# Designing a minibinder against a bacterial acylphosphatase

How does a small protein grip a surface where greasy side chains lie among charged and polar ones? That was the problem at this site on a bacterial acylphosphatase, where a helix and its neighboring loops presented phenylalanine, isoleucine, proline and methionine alongside lysine, arginine and glutamine. Every structure and binding effect described here came from computation, so each is an educated guess and none was measured.

Target sequence: MITRFRLHIQGKVQGVFYRKSAQIHALSLNLKGWVRNLPDGSVEAEIEGDPEACQAMIQWCRQGPPMAQIRDVAVEEIPVCGDTQFIVRK

Starting minibinder, 90 residues: HNNGGSLAGLSEEEKRAMAKRIKKLIKKFEKELPRVEKELKKQGKSKKQIKRATEKVFLKFLFQAAEIMGNADEDFYDRLREDLRKANAQ

The two are predicted to dock like this:
């Protein structure tokens, strides 16, 4: 069974290696999808894979890398897309 | 450690092995960071000194993760070194 989620991460989350850290953690969990910076200073991600791995990744996103300050993580389940990698997106 | 230079070319077994190695590194980093912070607080270091030390621990983690993933090139390492320099100049 495979699930997919869209995440909207708000706070001090740009310029703190959030996107690279997300890629490393997603790889450790065998998740696919992407992460990007938004112009308003937030981060957006989509993650796809095993339901337990998705939940673990969501919990990590609420913590973030050490220099990040997370104010909120909004989570929405979305249709599976079939991504084969986890990339940092422009 | 480089197994062909591309994550897209890895077998599922190889991806699982890489994920396990990255998980182990993440656990080590998550133990090391609070230990370093607690140690420096005991020594009476300032908040800025502790922040610099934790940034160094985190950057070492990023370099080690890149080594395990095997998909980093010299431009990636140059960008990490430059990002550390910019963060330390603040």
């Amino acid at each position: 069974m495979i699930t997919r989620f869209r995440l909207h991460i708000q706070g001090k989350v740009q310029g703190v290696f959030y996107r690279k850290s997300a890629q490393i953690h997603a790889l450790s969990l065998n998740l696919k999808g992407w992460v990007r910076n938004l112009p308003d200073g937030s981060v957006e991600a989509e993650i796809e894979g095993d339901p337990e791995a998705c939940q673990a990744m969501i919990q990590w996103c609420r913590q973030g890398p050490p220099m990040a300050q997370i104010r909120d993580v909004a989570v929405e389940e979305i249709p599976v897309c079939g991504d084969t990698q986890f990339i940092v997106r422009k | 450690h480089n197994n062909g230079g591309s994550l897209a070319g890895l077998s599922e077994e190889e991806k699982r092995a890489m994920a396990k190695r990255i998980k182990k590194l993440i656990k080590k980093f998550e133990k090391e960071l609070p230990r370093v912070e607690k140690e420096l607080k005991k020594q009476g270091k300032s908040k800025k000194q502790i922040k610099r030390a934790t940034e160094k621990v985190f950057l070492k983690f990023l370099f080690q993760a890149a080594e395990i993933m095997g998909n980093a090139d010299e431009d990636f390492y140059d960008r990490l070194r430059e990002d550390l320099r910019k963060a330390n100049a603040q």

At the start, the binder's first helix lay against target Ile24, His25, Leu27 and Ser28 and reached target Pro66. Its second helix covered target Phe17, Ile24 and the loop from Pro65 to Met67, while its third met target Phe17 and Lys20. All edits were made in the binder, each time on the best design so far.

Mutant 1. We begin in the first helix with F29I and L33A, whose predicted effect on binding was unfavorable. Binder Phe29 and Leu33 had both rested against target Pro66, and neither smaller replacement kept a steady contact. Binder Leu59 picked up target Met67, but that apparently could not repay the lost packing around the proline ring. The starting design stayed.

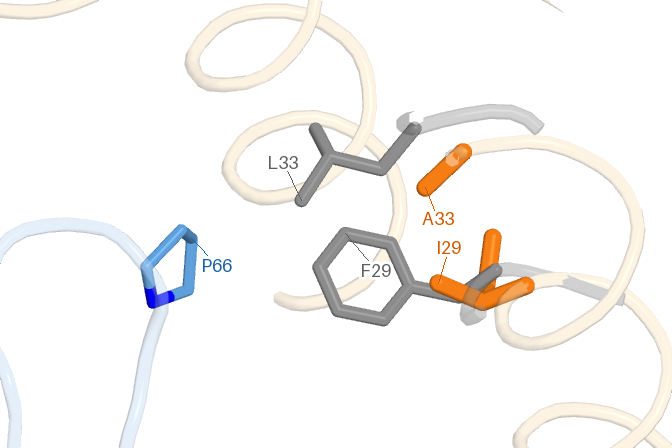
F29I and L33A beside target Pro66, with old side chains in gray, new ones in orange and target residues in blue. Dashes in these pictures mark polar contacts in a single prediction; a bond that most other predictions lack is treated as absent in the text.

Mutant 2. The L7V, I26V, L33V and L62N mutant was expected to bind far less avidly than the best design so far. The original side chains had touched target Leu27, Ile24 and His25, Pro66, and Phe17, respectively. The mutant could not be placed reliably on the target, so we have no new contacts to inspect. Trimming three hydrophobic side chains and making another polar plausibly removed too much greasy surface.

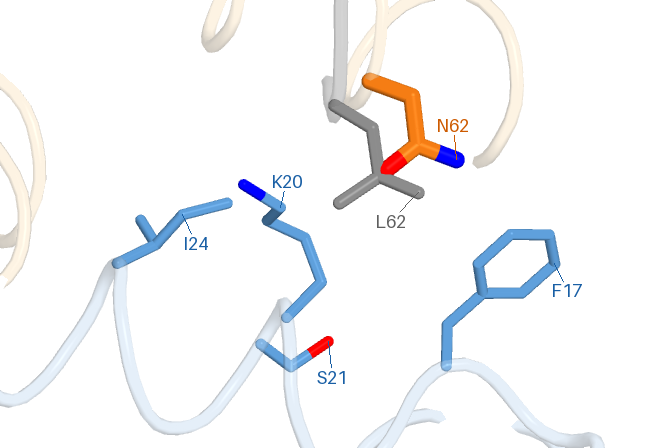
L62N laid onto the earlier design's pose, near target Phe17, Lys20, Ser21 and Ile24.

Mutant 3. With E55L in the second helix and N71D in the following loop, predicted engagement of the target intensified. Binder Leu55 touched target Met67 as the glutamate had, offering a nonpolar partner to a nonpolar side chain. Binder Asp71 formed a salt bridge with target Lys20, where the asparagine had made no steady contact. Meanwhile, target Met67 gained binder Lys51 and lost binder Phe58. Either edit could explain the improvement, and both were carried forward.

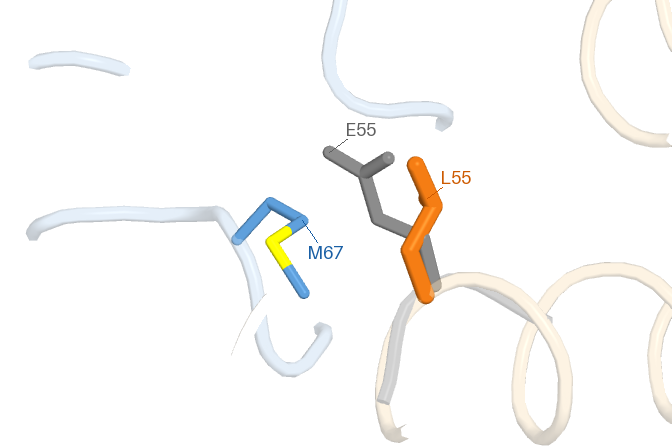
E55L beside target Met67.

Mutant 4. The F61I and L62N mutant showed greatly reduced predicted binding. These second-helix neighbors had covered target Ile24 and Phe17, respectively, and after the edits no dependable binding arrangement emerged. L62N was also present in the second mutant, which casts suspicion on a polar amide in this hydrophobic patch, although it was never tested alone.

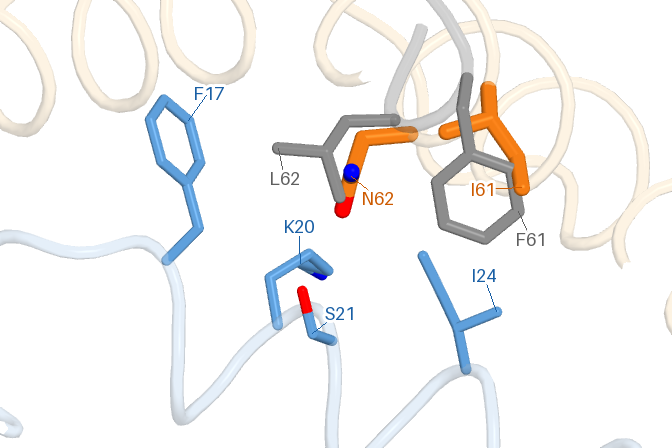
L62N and F61I with target Phe17, Lys20, Ser21 and Ile24.

Mutant 5. Owing to G5V, L7T, R35K and L80A, the modelled complex strengthened. Consider the binder's opening loop. Val5 reached target Gln23, where glycine had made no steady contact. Thr7 traded the leucine's contact with target Leu27 for a backbone hydrogen bond to target Gln85, which also bonded to binder Ser6. Farther along the binder, position 35 remained off the interface, Ala80 still touched target Phe17, Thr54 gained target Pro66 and Met67, and Met69 lost target Gln23. The newly attached loop is an appealing explanation, but no edit was isolated. All four were carried forward.

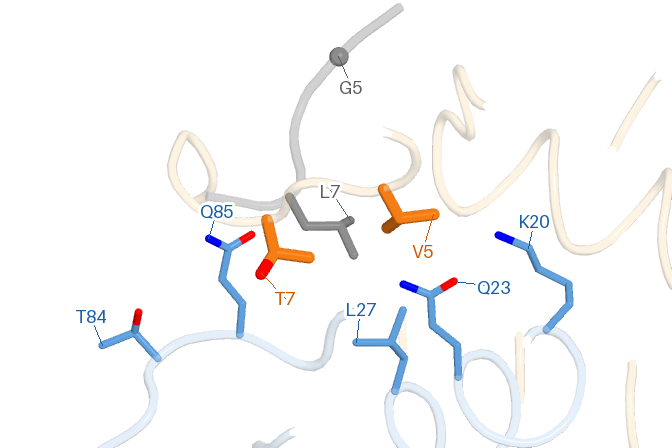
L7T and G5V among target Lys20, Gln23, Leu27, Thr84 and Gln85.

Mutant 6. After P34A and R85A, the predicted interaction was essentially unaffected. These positions, in the first and third helices, had no steady target contact before or after, which probably explains the tolerance. Binder Ile26 lost its contact with target Ile24 at little apparent cost. The edits were not kept.

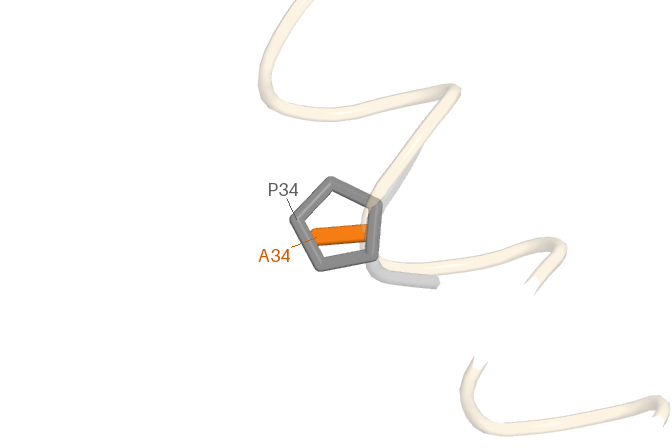
P34A, with no target residue near enough to be drawn.

Mutant 7. For L59S and F61L, both in the second helix, the computed effect on binding was strongly unfavorable. Binder Leu59 had lain against target Phe17, and binder Phe61 against target Ile24, and neither replacement held on. Binder Phe29 also let go of target Pro66. A new hydrogen bond from binder Lys15 to the backbone of target Thr84, and contact between binder Asp83 and target Phe17, seemed poor compensation for the missing hydrophobic packing.

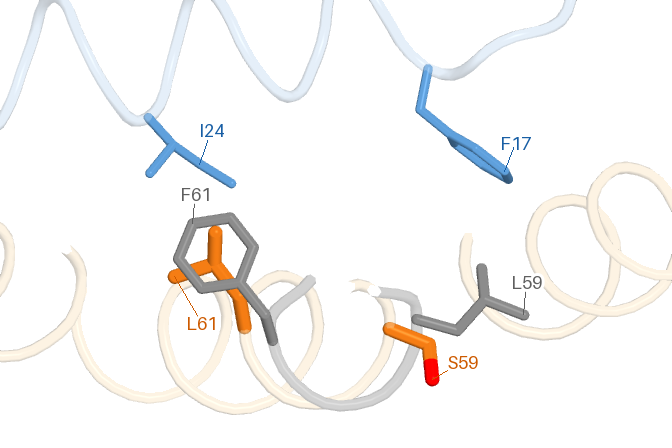
L59S and F61L with target Phe17 and Ile24.

Mutant 8. The A19V, I26V, L33M and F58V mutant was predicted to bind less avidly than the best design so far. Binder Phe58 had spanned target Phe17, Pro65 and Pro66, whereas valine reached only Pro66. In the binder's first helix, Val19 merely grazed target Ser28 and its neighbors, where alanine had nestled; Val26 kept target His25 but exchanged Ile24 for Ser28; and Met33 retained target Pro66. The opening loop lost target Gln23 and Gln85. These losses presumably outweighed the gains, which included a salt bridge from binder Asp73 to target Lys20.

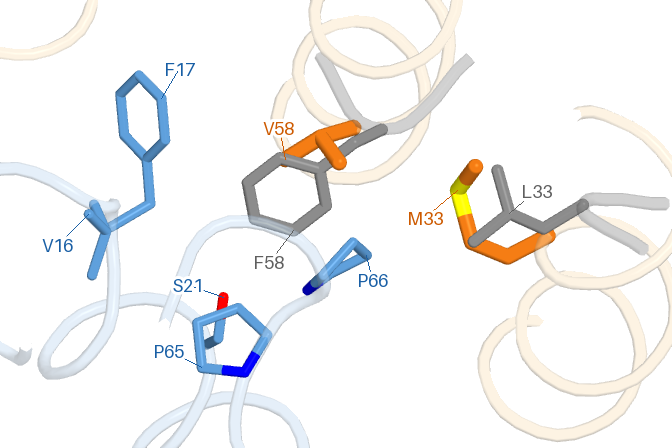
F58V and L33M with target Val16, Phe17, Ser21, Pro65 and Pro66.

Mutant 9. With A19I, E30Q, K51L and A80M, predicted engagement waned sharply. Binder Ala19, Lys51 and Ala80 had touched target Ser28, Met67 and Phe17, respectively, while binder Glu30 only brushed target His25. No trustworthy complex emerged, so contacts cannot explain the result. Crowding at position 19 is one possibility; size alone is less persuasive at position 80, which had earlier held leucine.

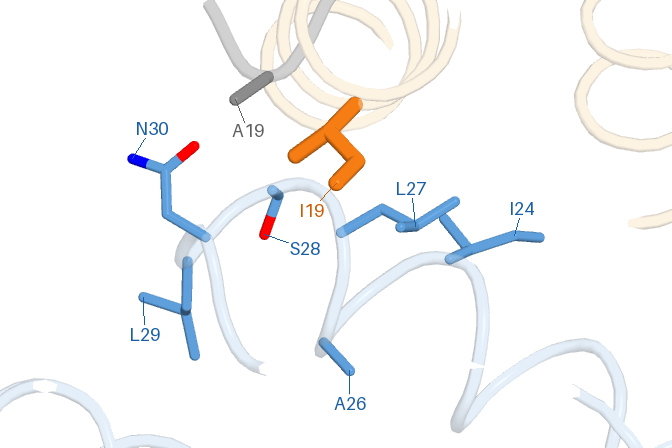
A19I laid onto the earlier design's pose, near target Ile24, Leu27, Ser28 and Asn30.

Mutant 10. The H1D and I22L mutant showed roughly unchanged predicted binding. At the binder's tip, Asp1 touched target Lys90, where histidine had lacked a steady partner. In the first helix, binder Leu22 kept target Ser28 and shifted from target Ile24 to Leu27. Swapping one hydrophobic neighbor for another looked like an even trade, and neither edit was kept.

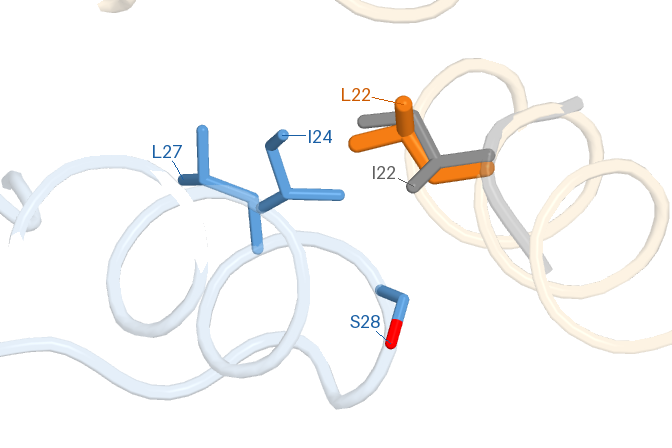
I22L with target Ile24, Leu27 and Ser28.

Mutant 11. Owing to K51I and A65N, the modelled complex weakened greatly. In the binder's second helix, Lys51 had leaned on target Met67 and Ala65 on target Ile24. The mutant's placement was too uncertain to read. Asparagine may have been too large and polar for a spot where a methyl group met isoleucine, but K51I could share the responsibility.

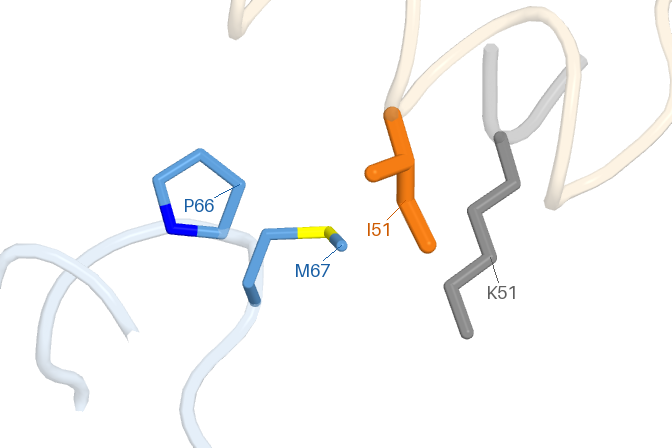
K51I beside target Pro66 and Met67.

Mutant 12. With F29M, L62Y, R79D and D83W, the predicted interaction suffered badly. Binder Tyr62 left the leucine's partner, target Phe17, for target Ser21 and Ile24 and a hydrogen bond to target His25. In the binder's third helix, Asp79 removed a positive charge near target Arg19 but loosened contact with target Phe17, while Trp83 settled against that ring, which aspartate had only skimmed. Target Pro66, however, lost binder positions 29, 33 and 54, and target Ser28 lost binder Lys23. Uncovering the proline may have cost more than was gained, even with new polar links to target Lys20 and Thr84.

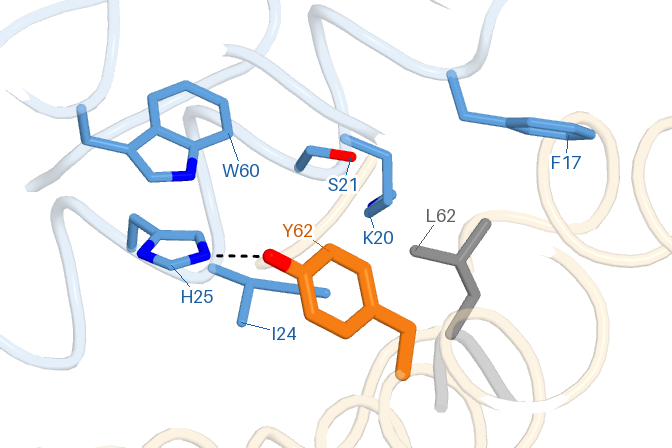
L62Y among target Phe17, Lys20, Ser21, Ile24, His25 and Trp60.

Mutant 13. The prediction for A19E and D71R was strongly unfavorable to binding. Reversing the charge at binder position 71 erased the salt bridge to target Lys20, and the arginine found no steady partner. Binder Glu19 only skimmed target Leu27, Ser28 and Asn30, where alanine had sat against the serine. Although binder Met18 gained target Leu27, binder Ile22 and Ile26 lost target Ile24, and binder Thr7 lost its bond to target Gln85. Both the broken charge pair and a disturbed first helix may have contributed.

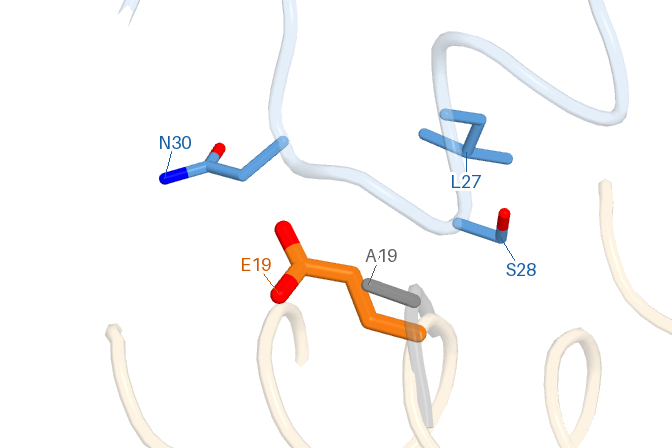
A19E with target Leu27, Ser28 and Asn30.

Mutant 14. The K51T and L59V mutant was expected to bind less avidly than the best design so far. Binder Thr51 preserved the lysine's contact with target Met67, but binder Val59 no longer reached target Phe17, which instead gained binder Asp83. Serine at position 59 had lost the same contact, suggesting that leucine's length mattered as well as its greasiness.

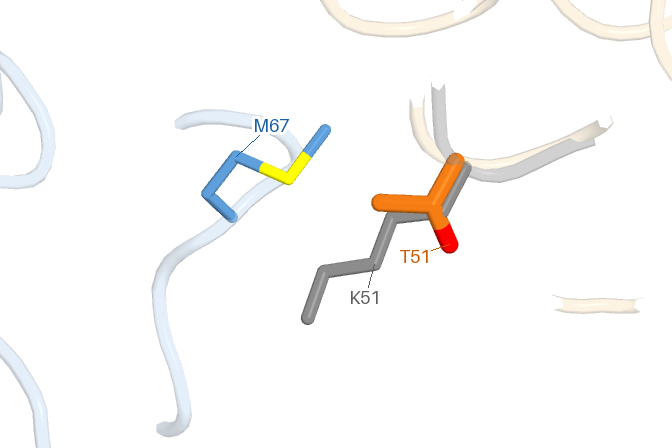
K51T beside target Met67.

Mutant 15. With F58Y and F61L, modelled engagement waned. Binder Tyr58 kept target Pro65 and Pro66 and hydrogen-bonded to target Ser21, but gave up target Phe17. Binder Leu61 again missed target Ile24, and binder Thr54 lost target Met67. The added hydrogen bond apparently did not make up for the lost packing.

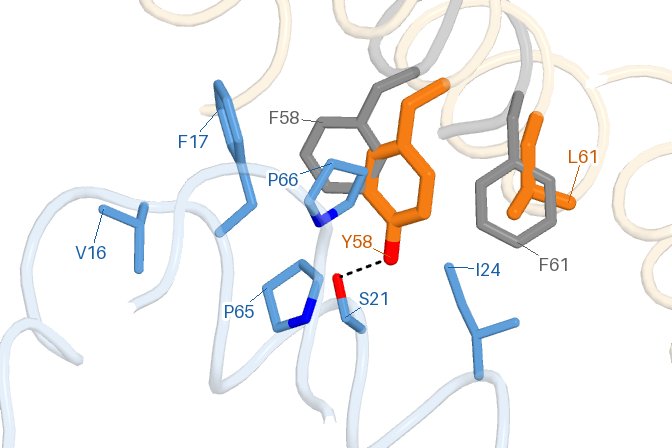
F58Y and F61L with target Phe17, Ser21, Ile24, Pro65 and Pro66.

Mutant 16. The F58W and F76H mutant showed greatly reduced predicted binding. Both phenylalanines had touched target Phe17, and neither replacement did. Binder Trp58 lay against target Ser21, Pro65 and Pro66, while binder His76, in the third helix, kept only target Lys20. Binder Phe29 and Thr54 also came away from the target's proline loop, perhaps displaced by the larger ring. New hydrogen bonds to target Thr84 and Gln85 evidently did not compensate.

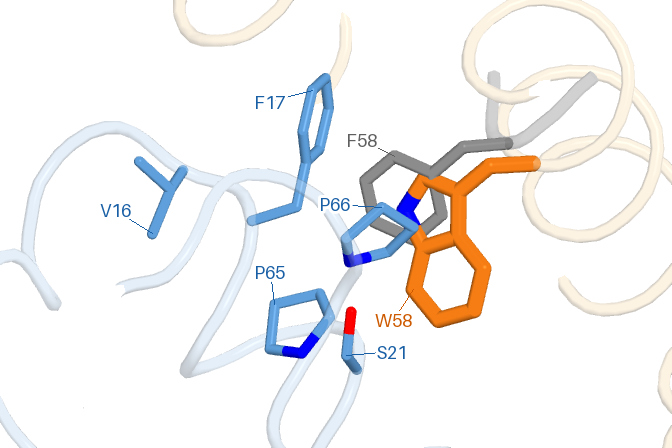
F58W with target Val16, Phe17, Ser21, Pro65 and Pro66.

The best design overall was therefore mutant 5, carrying G5V, L7T, R35K, E55L, N71D and L80A. It was predicted to bind far better than the start, and its interface was modelled with confidence.

Final sequence: HNNGVSTAGLSEEEKRAMAKRIKKLIKKFEKELPKVEKELKKQGKSKKQIKRATLKVFLKFLFQAAEIMGDADEDFYDRAREDLRKANAQ

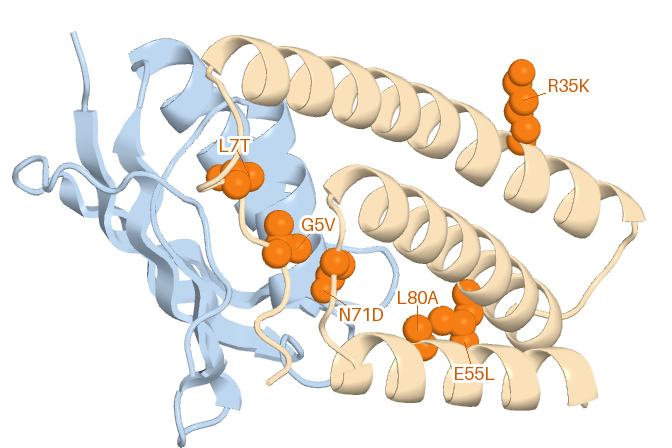
The whole final complex, with the target in pale blue, the binder in pale orange and side chains that differ from the start as orange spheres.

So what did this target want? Edits always came in groups, so lessons about single positions remain inferences. Above all, the predictions favored well-fitted hydrophobic cover: binder Phe58, Leu59, Leu62 and Phe76 around target Phe17; binder Phe29, Leu33, Thr54 and Phe58 around target Pro66; and binder Ile26, Phe61 and a small Ala65 against target Ile24. Around that core, they favored alanine at binder position 19 facing target Ser28, aspartate at binder position 71 facing target Lys20, and an opening loop hydrogen-bonded to target Gln85.

The predictions disfavored mutants that shortened the core side chains or made them polar, enlarged the alanines at binder positions 19 or 65, or put a positive charge at position 71. At binder position 58, only phenylalanine, of the residues tried, spanned target Phe17 and the prolines. New hydrogen bonds and salt bridges accompanied better predicted binding only when the hydrophobic core stayed largely in place.